The target is a bacterial protein containing a DUF2750 domain, and the sequence used here may be only one domain of it. Its site combines an acidic, partly aromatic surface of loops and strands with a neighboring helical stretch. The binder is a nanobody (VHH).

Target sequence: MNPKQIEAVLKLSGHDRYRHFLKVVADKESAWGLYEDGWALAADDDGNPVFPLWPAKEYAALCAVGEWAGYEPSDIDVDELLEELLPSLMERGTRIGIFPSPSEKGVSPELDRFEQELRDELSQYE

Starting nanobody sequence: QVQLVESGGGLVQVGGSLRLSCVVSGSDFSTYSVGWYRQAPGKRREMVADIDKRGSPMYAGSVKGRFTISRDNAKKTSYLQMNNVKPEDTGVYYCRLAFGNDYWGQGTQVTVSS

Backbone model:
Amino acid sequence: MNPKQIEAVLKLSGHDRYRHFLKVVADKESAWGLYEDGWALAADDDGNPVFPLWPAKEYAALCAVGEWAGYEPSDIDVDELLEELLPSLMERGTRIGIFPSPSEKGVSPELDRFEQELRDELSQYE
Amino acid sequence: QVQLVESGGGLVQVGGSLRLSCVVSGSDFSTYSVGWYRQAPGKRREMVADIDKRGSPMYAGSVKGRFTISRDNAKKTSYLQMNNVKPEDTGVYYCRLAFGNDYWGQGTQVTVSS
């Protein structure tokens, strides 16, 4: 991706970034987190843990600053996301944060709704 | 009845180390994720680390590279190794088991002094 495309996508509203995430992840069959001897977590305004996900390596890398400096983008294939990560987050009581940027928090849908929307998007590529 | 008992808190100098323990009784510990949270006076409780039943850790950015979470299922115990502590690490540390209902310990005080 070129810098102009990255800037254009980052200017989208949270809702539009969420829709962009679903489309890209369903197409590429990978999502991205930040990892260094453990996954990076964010928090919502109430202090609840939030697992951040990005649709591409470049977007995750832009957020690897400050307290997240030294983390590396690490891919999570869609099967791992649906069959391992999401069930683990449900057990932990950890929310998901879709497509945060350096300036804005990600969208945090309910995990079962997120799973359904991603599976619906995936069905369009069968 | 599920009980969680934290220990290992106390006074520690800036840059020092401390190891917290959370011993769990009355549950099948191996089937739960274990989280460590902290609360400073006048602040909301925040997660610092979490480890799932398979041993996959997650960390808050504020403790990355300084704290290490682990678990020993045979001893029904989770550990939080705190290294290079900062004044911001002062607070009451709680362990948590989550599975349908939340189970919390009583907390252990950590005070970082200069």

Residues are numbered sequentially along each chain, not by an antibody scheme. All structures and binding outcomes are computed predictions, not measurements. Each trial mutates the baseline, the best design so far, and is compared with it.

Trial 1 changes Ser56 to Gly in the binder's CDR2, where the serine backbone hydrogen-bonds to target Arg92. Predicted binding is reduced, and the starting design remains the baseline. Glycine makes the same bond, so the contacts do not explain the loss, though a more flexible loop might.

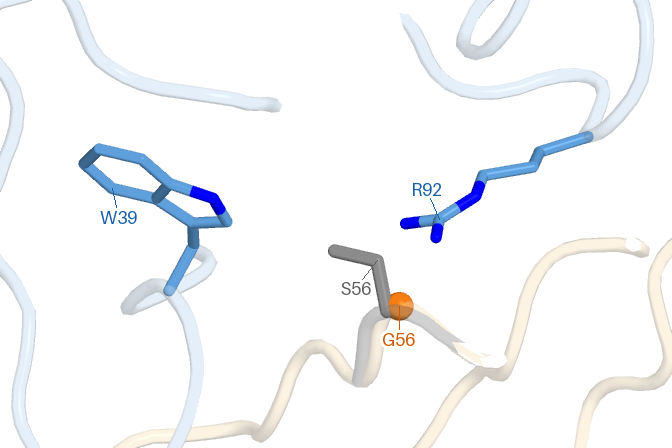
Ser56 to Gly near target Trp39 and Arg92, with the old side chain in gray, the new one in orange and target residues in blue. Dashes in these pictures mark polar contacts in a single prediction; only those that persist from model to model count as bonds in the text.

Trial 2 mutates Pro57 to Lys in CDR2, at a residue whose backbone pairs with that of target Trp39. Predicted binding is improved, and Lys57 enters the baseline. The pairing persists, while binder Met58 loses contact with target Leu89. Lysine gains no contact, but its charge may suit this acidic target loop.

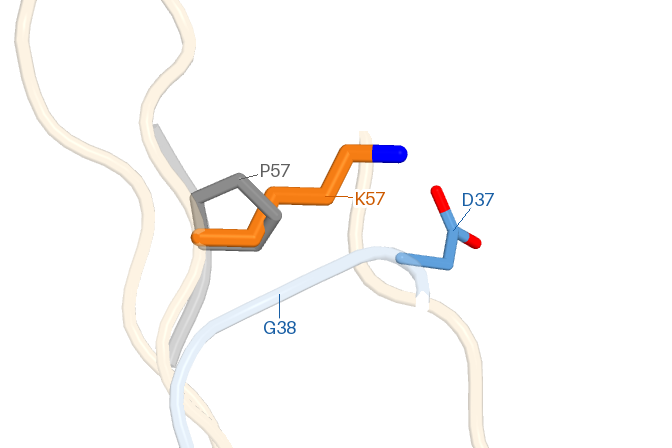
Pro57 to Lys beside target Asp37 and Gly38.

In trial 3, the mutation is Asp50 to Tyr in CDR2. The aspartate lies against target Arg92 and forms a salt bridge with it. The calculation strongly disfavors the change, and Asp50 stays. The complex can no longer be placed reliably, plausibly because a bulky neutral ring both removes the charge pairing and crowds the arginine.

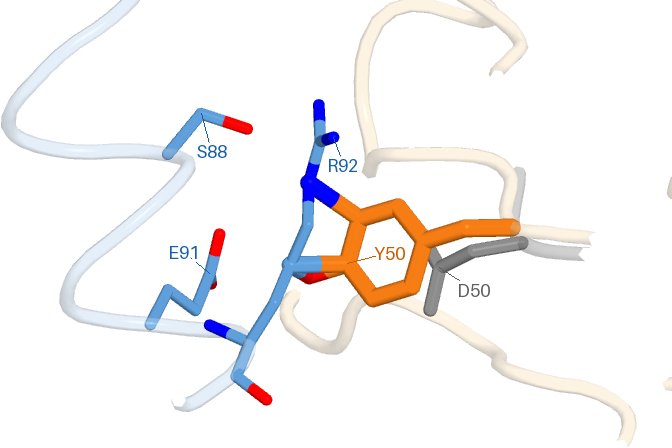
Asp50 to Tyr with target Ser88, Glu91 and Arg92.

Trial 4 combines Phe99 to Gly and Asn101 to Asp in CDR3. The phenylalanine rests against target Glu91, while the asparagine has no persistent partner. The pair is favored by the calculation and carried forward. Gly99 only grazes Glu91 and Asp101 stays out of contact, but binder Lys53 gains a salt bridge to Glu91 and binder Arg54 meets target Glu84. Removing the ring may open the glutamate to a polar partner, although neither mutation is isolated here.

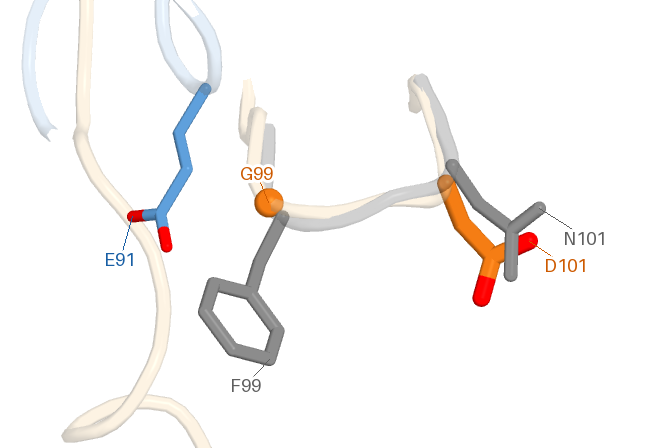
Phe99 to Gly and Asn101 to Asp, shown with target Glu91.

Trial 5 changes Gly99 to Asp at the CDR3 position that now brushes target Glu91. Predicted binding is essentially unchanged, so the baseline keeps glycine. Aspartate makes equally slight contact, which suggests that its charge stays far enough from the glutamate to matter little.

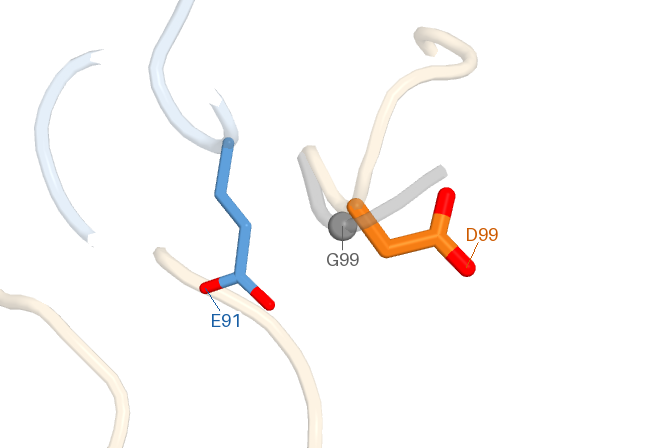
Gly99 to Asp near target Glu91.

Trial 6 mutates Ser33 to Asn in CDR1, where serine only just reaches target Arg92. Predicted binding is improved, and Asn33 joins the baseline. The asparagine hydrogen-bonds to target Glu91 and lies against Arg92, though binder Arg54 slips from target Glu84. A longer, neutral amide probably suits a spot flanked by opposite charges.

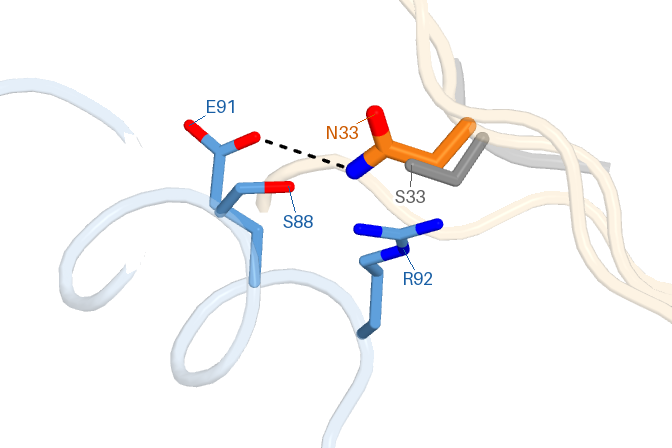
Ser33 to Asn with target Ser88, Glu91 and Arg92.

Trial 7 pairs Asp52 to Thr with Met58 to Ala, both in CDR2. The aspartate hydrogen-bonds to target Ser88 and forms a salt bridge with target Arg92, while the methionine sits among target Leu41, Phe51, Arg92 and Thr94. Predicted binding is about the same, and the baseline stands. Thr52 keeps only packing against Arg92, Ala58 touches target Trp39 and Leu41, and binder Ser56 loses its backbone bond to Arg92. The contacts do not explain why these losses are tolerated.

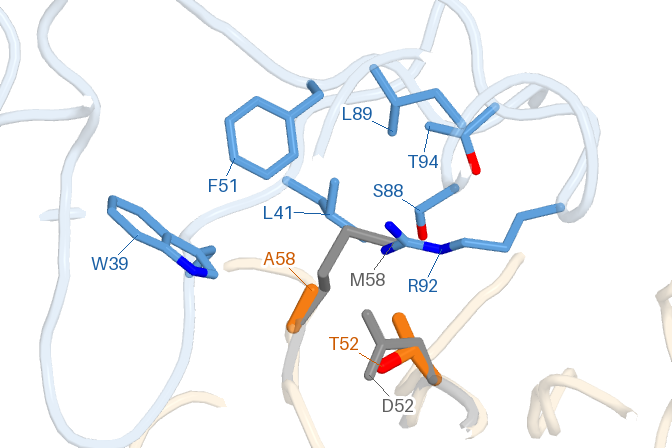
Asp52 to Thr and Met58 to Ala among target residues including Trp39, Leu41, Phe51, Ser88 and Arg92.

Trial 8 returns Asn33 to Ser and changes Arg96 to Ser in CDR3. The asparagine engages target Glu91 and Arg92, and the arginine hydrogen-bonds to the Arg92 backbone. Predicted binding is greatly reduced, and neither mutation is kept. Ser33 hardly reaches the target, Ser96 has no lasting contact, and the salt bridges from binder Lys53 and Lys64 to target Glu91 and Glu36, respectively, disappear. Both serines appear too short to hold the helix.

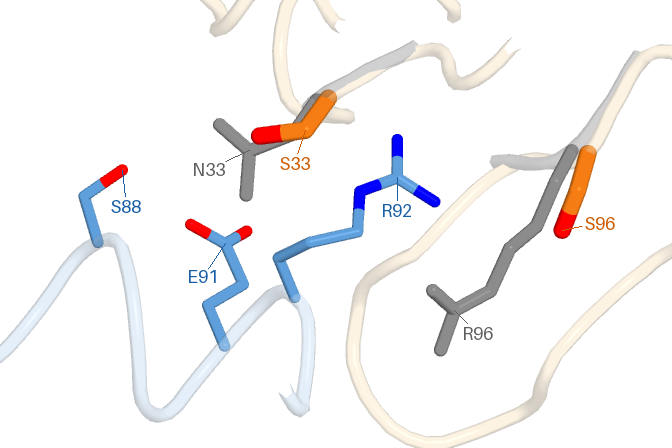
Asn33 to Ser and Arg96 to Ser with target Ser88, Glu91 and Arg92.

In trial 9, Lys57 to Thr accompanies Ala98 to Met in CDR3. The lysine backbone pairs with target Trp39, and the alanine lightly touches target Glu91 and Arg92. The calculation disfavors the combination, which is dropped. Thr57 preserves the pairing and Met98 leans on Arg92, but framework contacts weaken, including the salt bridge from binder Lys64 to target Glu36. Either the lost positive charge or the added bulk could be responsible.

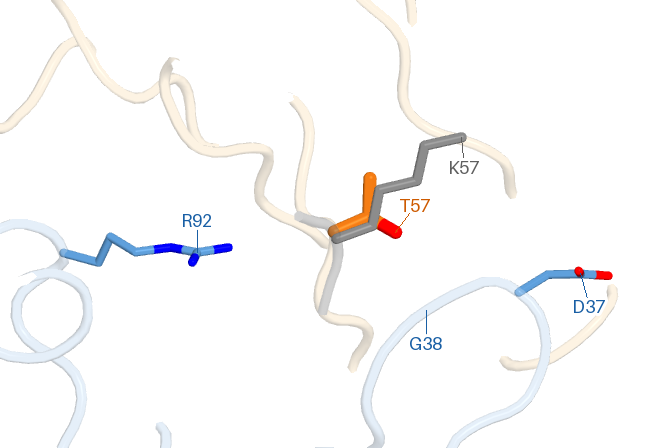
Lys57 to Thr, with target Asp37, Gly38 and Arg92 in view.

Trial 10 makes the mutations Asn33 to Gln and Ser56 to Val. The asparagine bonds to target Glu91, and the serine backbone to target Arg92. Predicted binding is sharply reduced, leaving the baseline as it is. Gln33 hydrogen-bonds to Glu91, Arg92 and the backbone of target Ser88, and Val56 retains the backbone bond. These contacts do not account for the result; strain from the longer amide or the branched valine is possible.

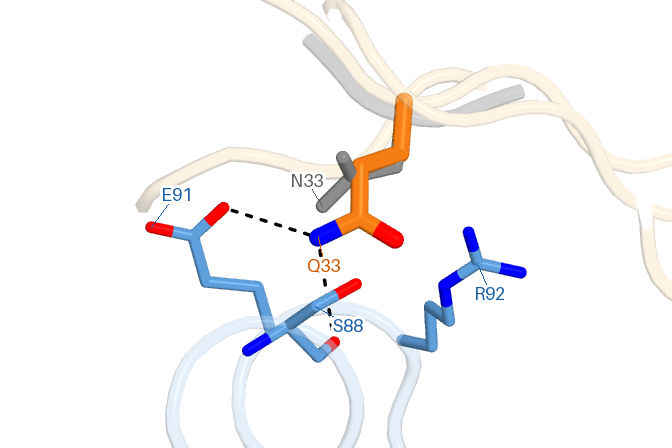
Asn33 to Gln with target Ser88, Glu91 and Arg92.

Trial 11 changes Asp101 to Gly, at a CDR3 position without a stable target contact. The calculation shows no clear preference, and Asp101 remains. Glycine also makes no lasting contact, although some framework contacts shift. This suggests that the gain in trial 4 owes more to replacing Phe99 than to adding the aspartate.

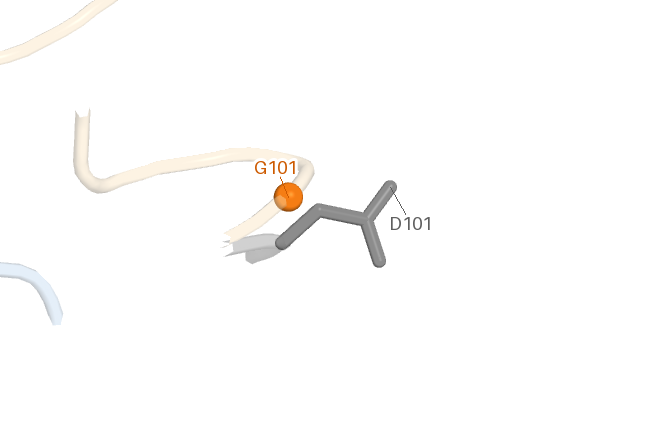
Asp101 to Gly, with no target residue near enough to draw.

Trial 12 alters adjacent CDR2 residues, Ser56 to Glu and Lys57 to Tyr, whose backbones bond to target Arg92 and Trp39, respectively. The pair is strongly disfavored by the calculation and discarded. Glu56 hydrogen-bonds to Trp39 instead of Arg92, while Tyr57 keeps the backbone pairing. Adding an acid and removing a base beside an acidic loop may be costly, as may the lost bond to Arg92.

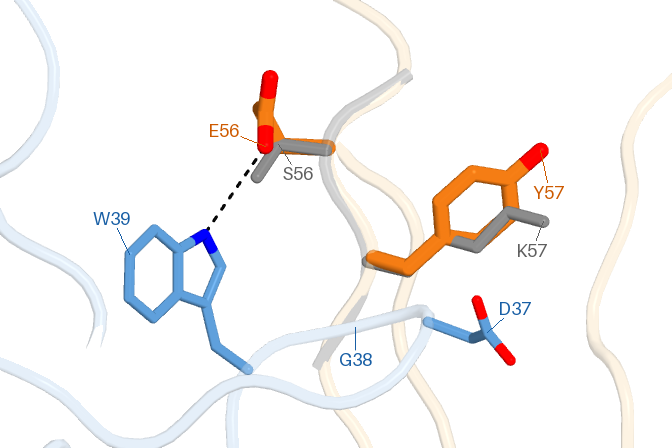
Ser56 to Glu and Lys57 to Tyr beside target Asp37, Gly38 and Trp39.

Trial 13 mutates Asn33 to Asp, replacing the CDR1 amide that bonds to target Glu91 and rests on target Arg92. Predicted binding is greatly reduced, so asparagine stays. Aspartate still touches Arg92 but puts a negative charge next to Glu91. Because the two side chains are nearly identical in shape, repulsion and the loss of a hydrogen-bond donor are the likely causes.

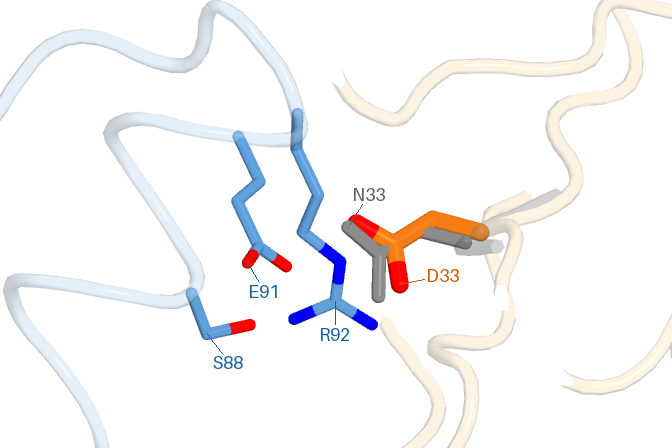
Asn33 to Asp with target Ser88, Glu91 and Arg92.

Trial 14 combines Lys53 to Arg in CDR2 with Arg96 to Phe in CDR3. The old residues supply a salt bridge to target Glu91 and a hydrogen bond to the target Arg92 backbone, respectively. Predicted binding is reduced, and the baseline is retained. Arg53 preserves the bridge, but Phe96 finds no stable partner and binder Asp52 loses its bond to target Ser88. Losing Arg96 is a plausible cause, consistent with trial 8, though it is not isolated.

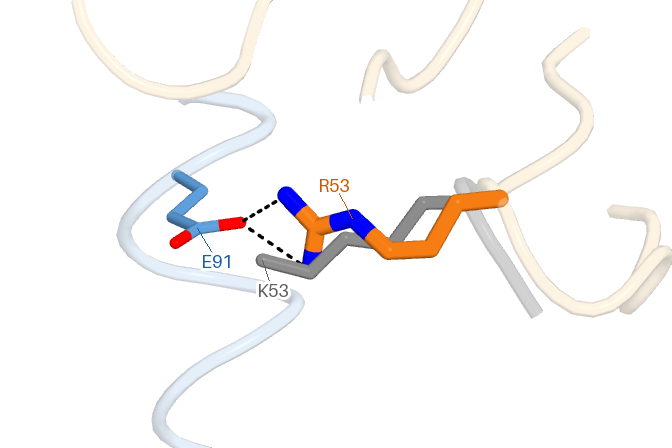
Lys53 to Arg beside target Glu91.

In trial 15, the mutations are Arg54 to Lys in CDR2 and Ala98 to Ser in CDR3. The arginine skims target Glu84, as the alanine does target Glu91 and Arg92. The calculation favors the pair, and both enter the baseline. Lys54 remains peripheral, whereas Ser98 hydrogen-bonds to the Glu91 backbone; binder Lys64 loses contact with target Gly70. The small hydroxyl may supply the gain, but a contribution from Lys54 cannot be excluded.

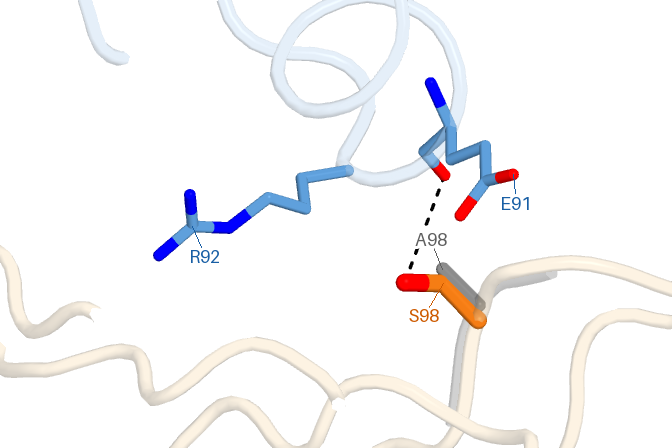
Ala98 to Ser with target Glu91 and Arg92.

Trial 16 pairs Asn33 to Arg with Tyr59 to Phe in CDR2. The asparagine contacts target Glu91 and Arg92, while the tyrosine lies on target Gly38 and pairs its backbone with target Trp39 and Leu41. Predicted binding is greatly reduced, and both are rejected. Phe59 keeps those contacts. Arg33 gains a salt bridge to Glu91 but approaches the like charge of Arg92, and binder Arg44 and Met47 lose their hold on target Asp46 and Pro49. Repulsion or crowding at position 33 may shift the binder.

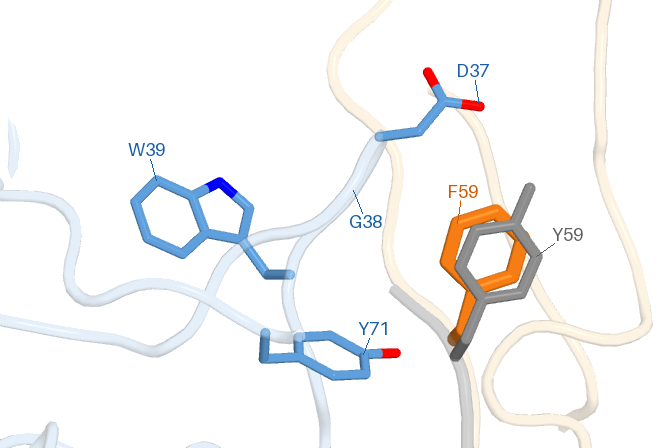
Tyr59 to Phe with target Asp37, Gly38, Trp39 and Tyr71.

Trial 17 changes Asp52 to Ile and Ser56 to Glu. The aspartate bonds to target Ser88 and Arg92, and the serine backbone to Arg92. The calculation strongly disfavors this variant, and the baseline holds. Ile52 scarcely meets either residue, Glu56 again turns to target Trp39, and binder Ser98 and Arg44 lose their polar links to target Glu91 and Asp46. A loosened grip around Arg92 is a likely reason, to which either mutation could contribute.

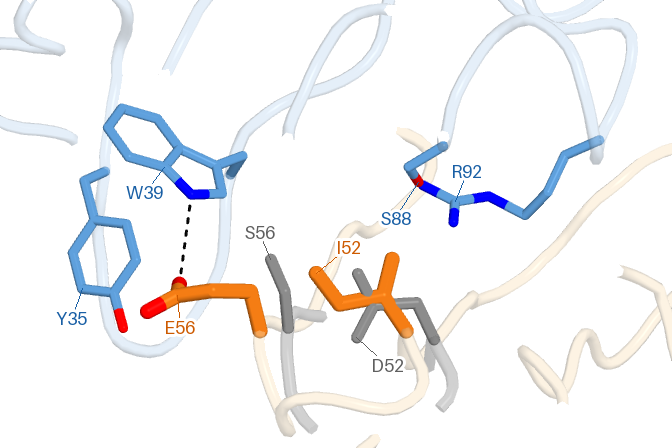
Asp52 to Ile and Ser56 to Glu with target Tyr35, Trp39, Ser88 and Arg92.

Trial 18 mutates Ser98 to Ile in CDR3, where the hydroxyl bonds to the backbone of target Glu91. Predicted binding is much reduced, and serine is kept. Isoleucine presses against target Arg92 but cannot make that bond, and binder Arg96 loses its own bond to the Arg92 backbone. A bulky nonpolar group probably displaces polar contacts here, which also fits the methionine in trial 9.

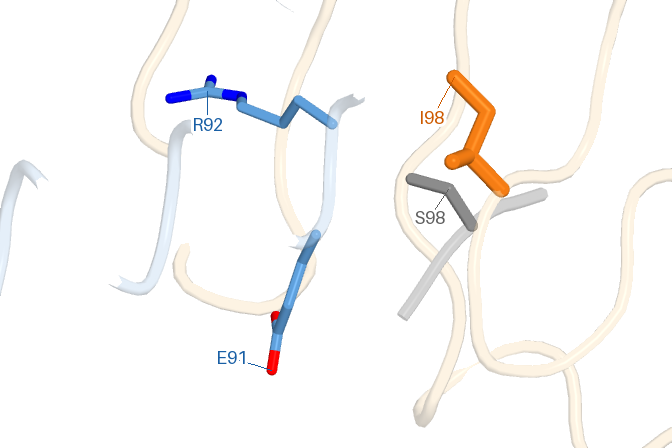
Ser98 to Ile with target Glu91 and Arg92.

Trial 19 combines Asp52 to His with Ser56 to Ala, at the CDR2 residues that together bond to target Ser88 and Arg92. The pair is strongly disfavored by the calculation and is not adopted. His52 touches Arg92 without the salt bridge or the Ser88 bond, while Ala56 keeps its backbone bond. Since trial 7 tolerates losing the same aspartate contacts, the larger ring or the loss of serine may matter more.

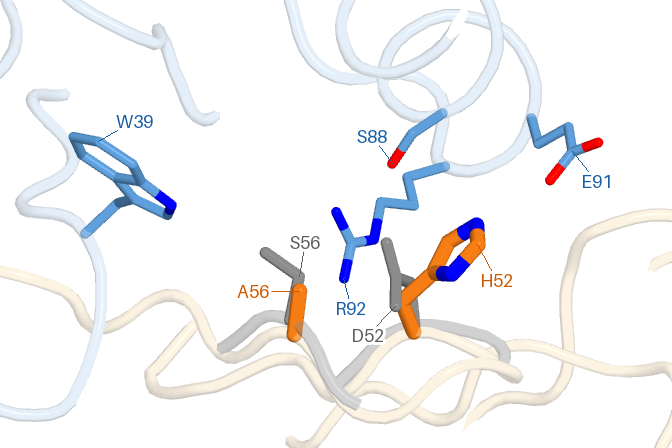
Asp52 to His and Ser56 to Ala with target Trp39, Ser88, Glu91 and Arg92.

The best design overall is the baseline from trial 15, carrying Ser33 to Asn, Arg54 to Lys, Pro57 to Lys, Ala98 to Ser, Phe99 to Gly and Asn101 to Asp. Its predicted binding is greatly improved over the start, and its interface is modelled with confidence.

Final nanobody sequence: QVQLVESGGGLVQVGGSLRLSCVVSGSDFSTYNVGWYRQAPGKRREMVADIDKKGSKMYAGSVKGRFTISRDNAKKTSYLQMNNVKPEDTGVYYCRLSGGDDYWGQGTQVTVSS

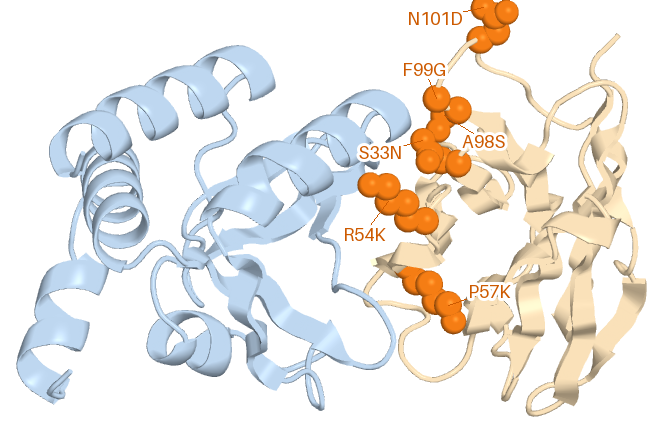
The final complex, with the target in pale blue, the binder in pale orange and side chains that differ from the start as orange spheres.

The predictions favor a binder that surrounds target Glu91 and Arg92 with polar groups of suitable size and charge. Binder Asp50 and Asp52 pair with the arginine, and Lys53 with the glutamate. A compact neutral amide at binder position 33 reaches both, while Arg96 and a small hydroxyl at position 98 bond to their backbones. Serine is preferred at position 56, lysine over proline at 57, and apparently something smaller than phenylalanine at 99. The backbones of binder residues 57 and 59 pair with target Trp39 and Leu41, binder Met58 covers a largely hydrophobic patch, and framework Arg44, Met47 and Lys64 extend the interface. Binder position 101 is tolerant, and Asp52 and Met58 can be exchanged together for threonine and alanine with little predicted effect.

The predictions disfavor an acid at binder position 33, tyrosine at 50, glycine at 56 and nonpolar bulk at 98. With less certainty, because the mutations come in pairs, they also argue against long side chains at 33, isoleucine or histidine at 52, other replacements of Ser56 or Lys57, and removal of Arg96. Extra hydrogen bonds or salt bridges do not by themselves ensure improved predicted binding.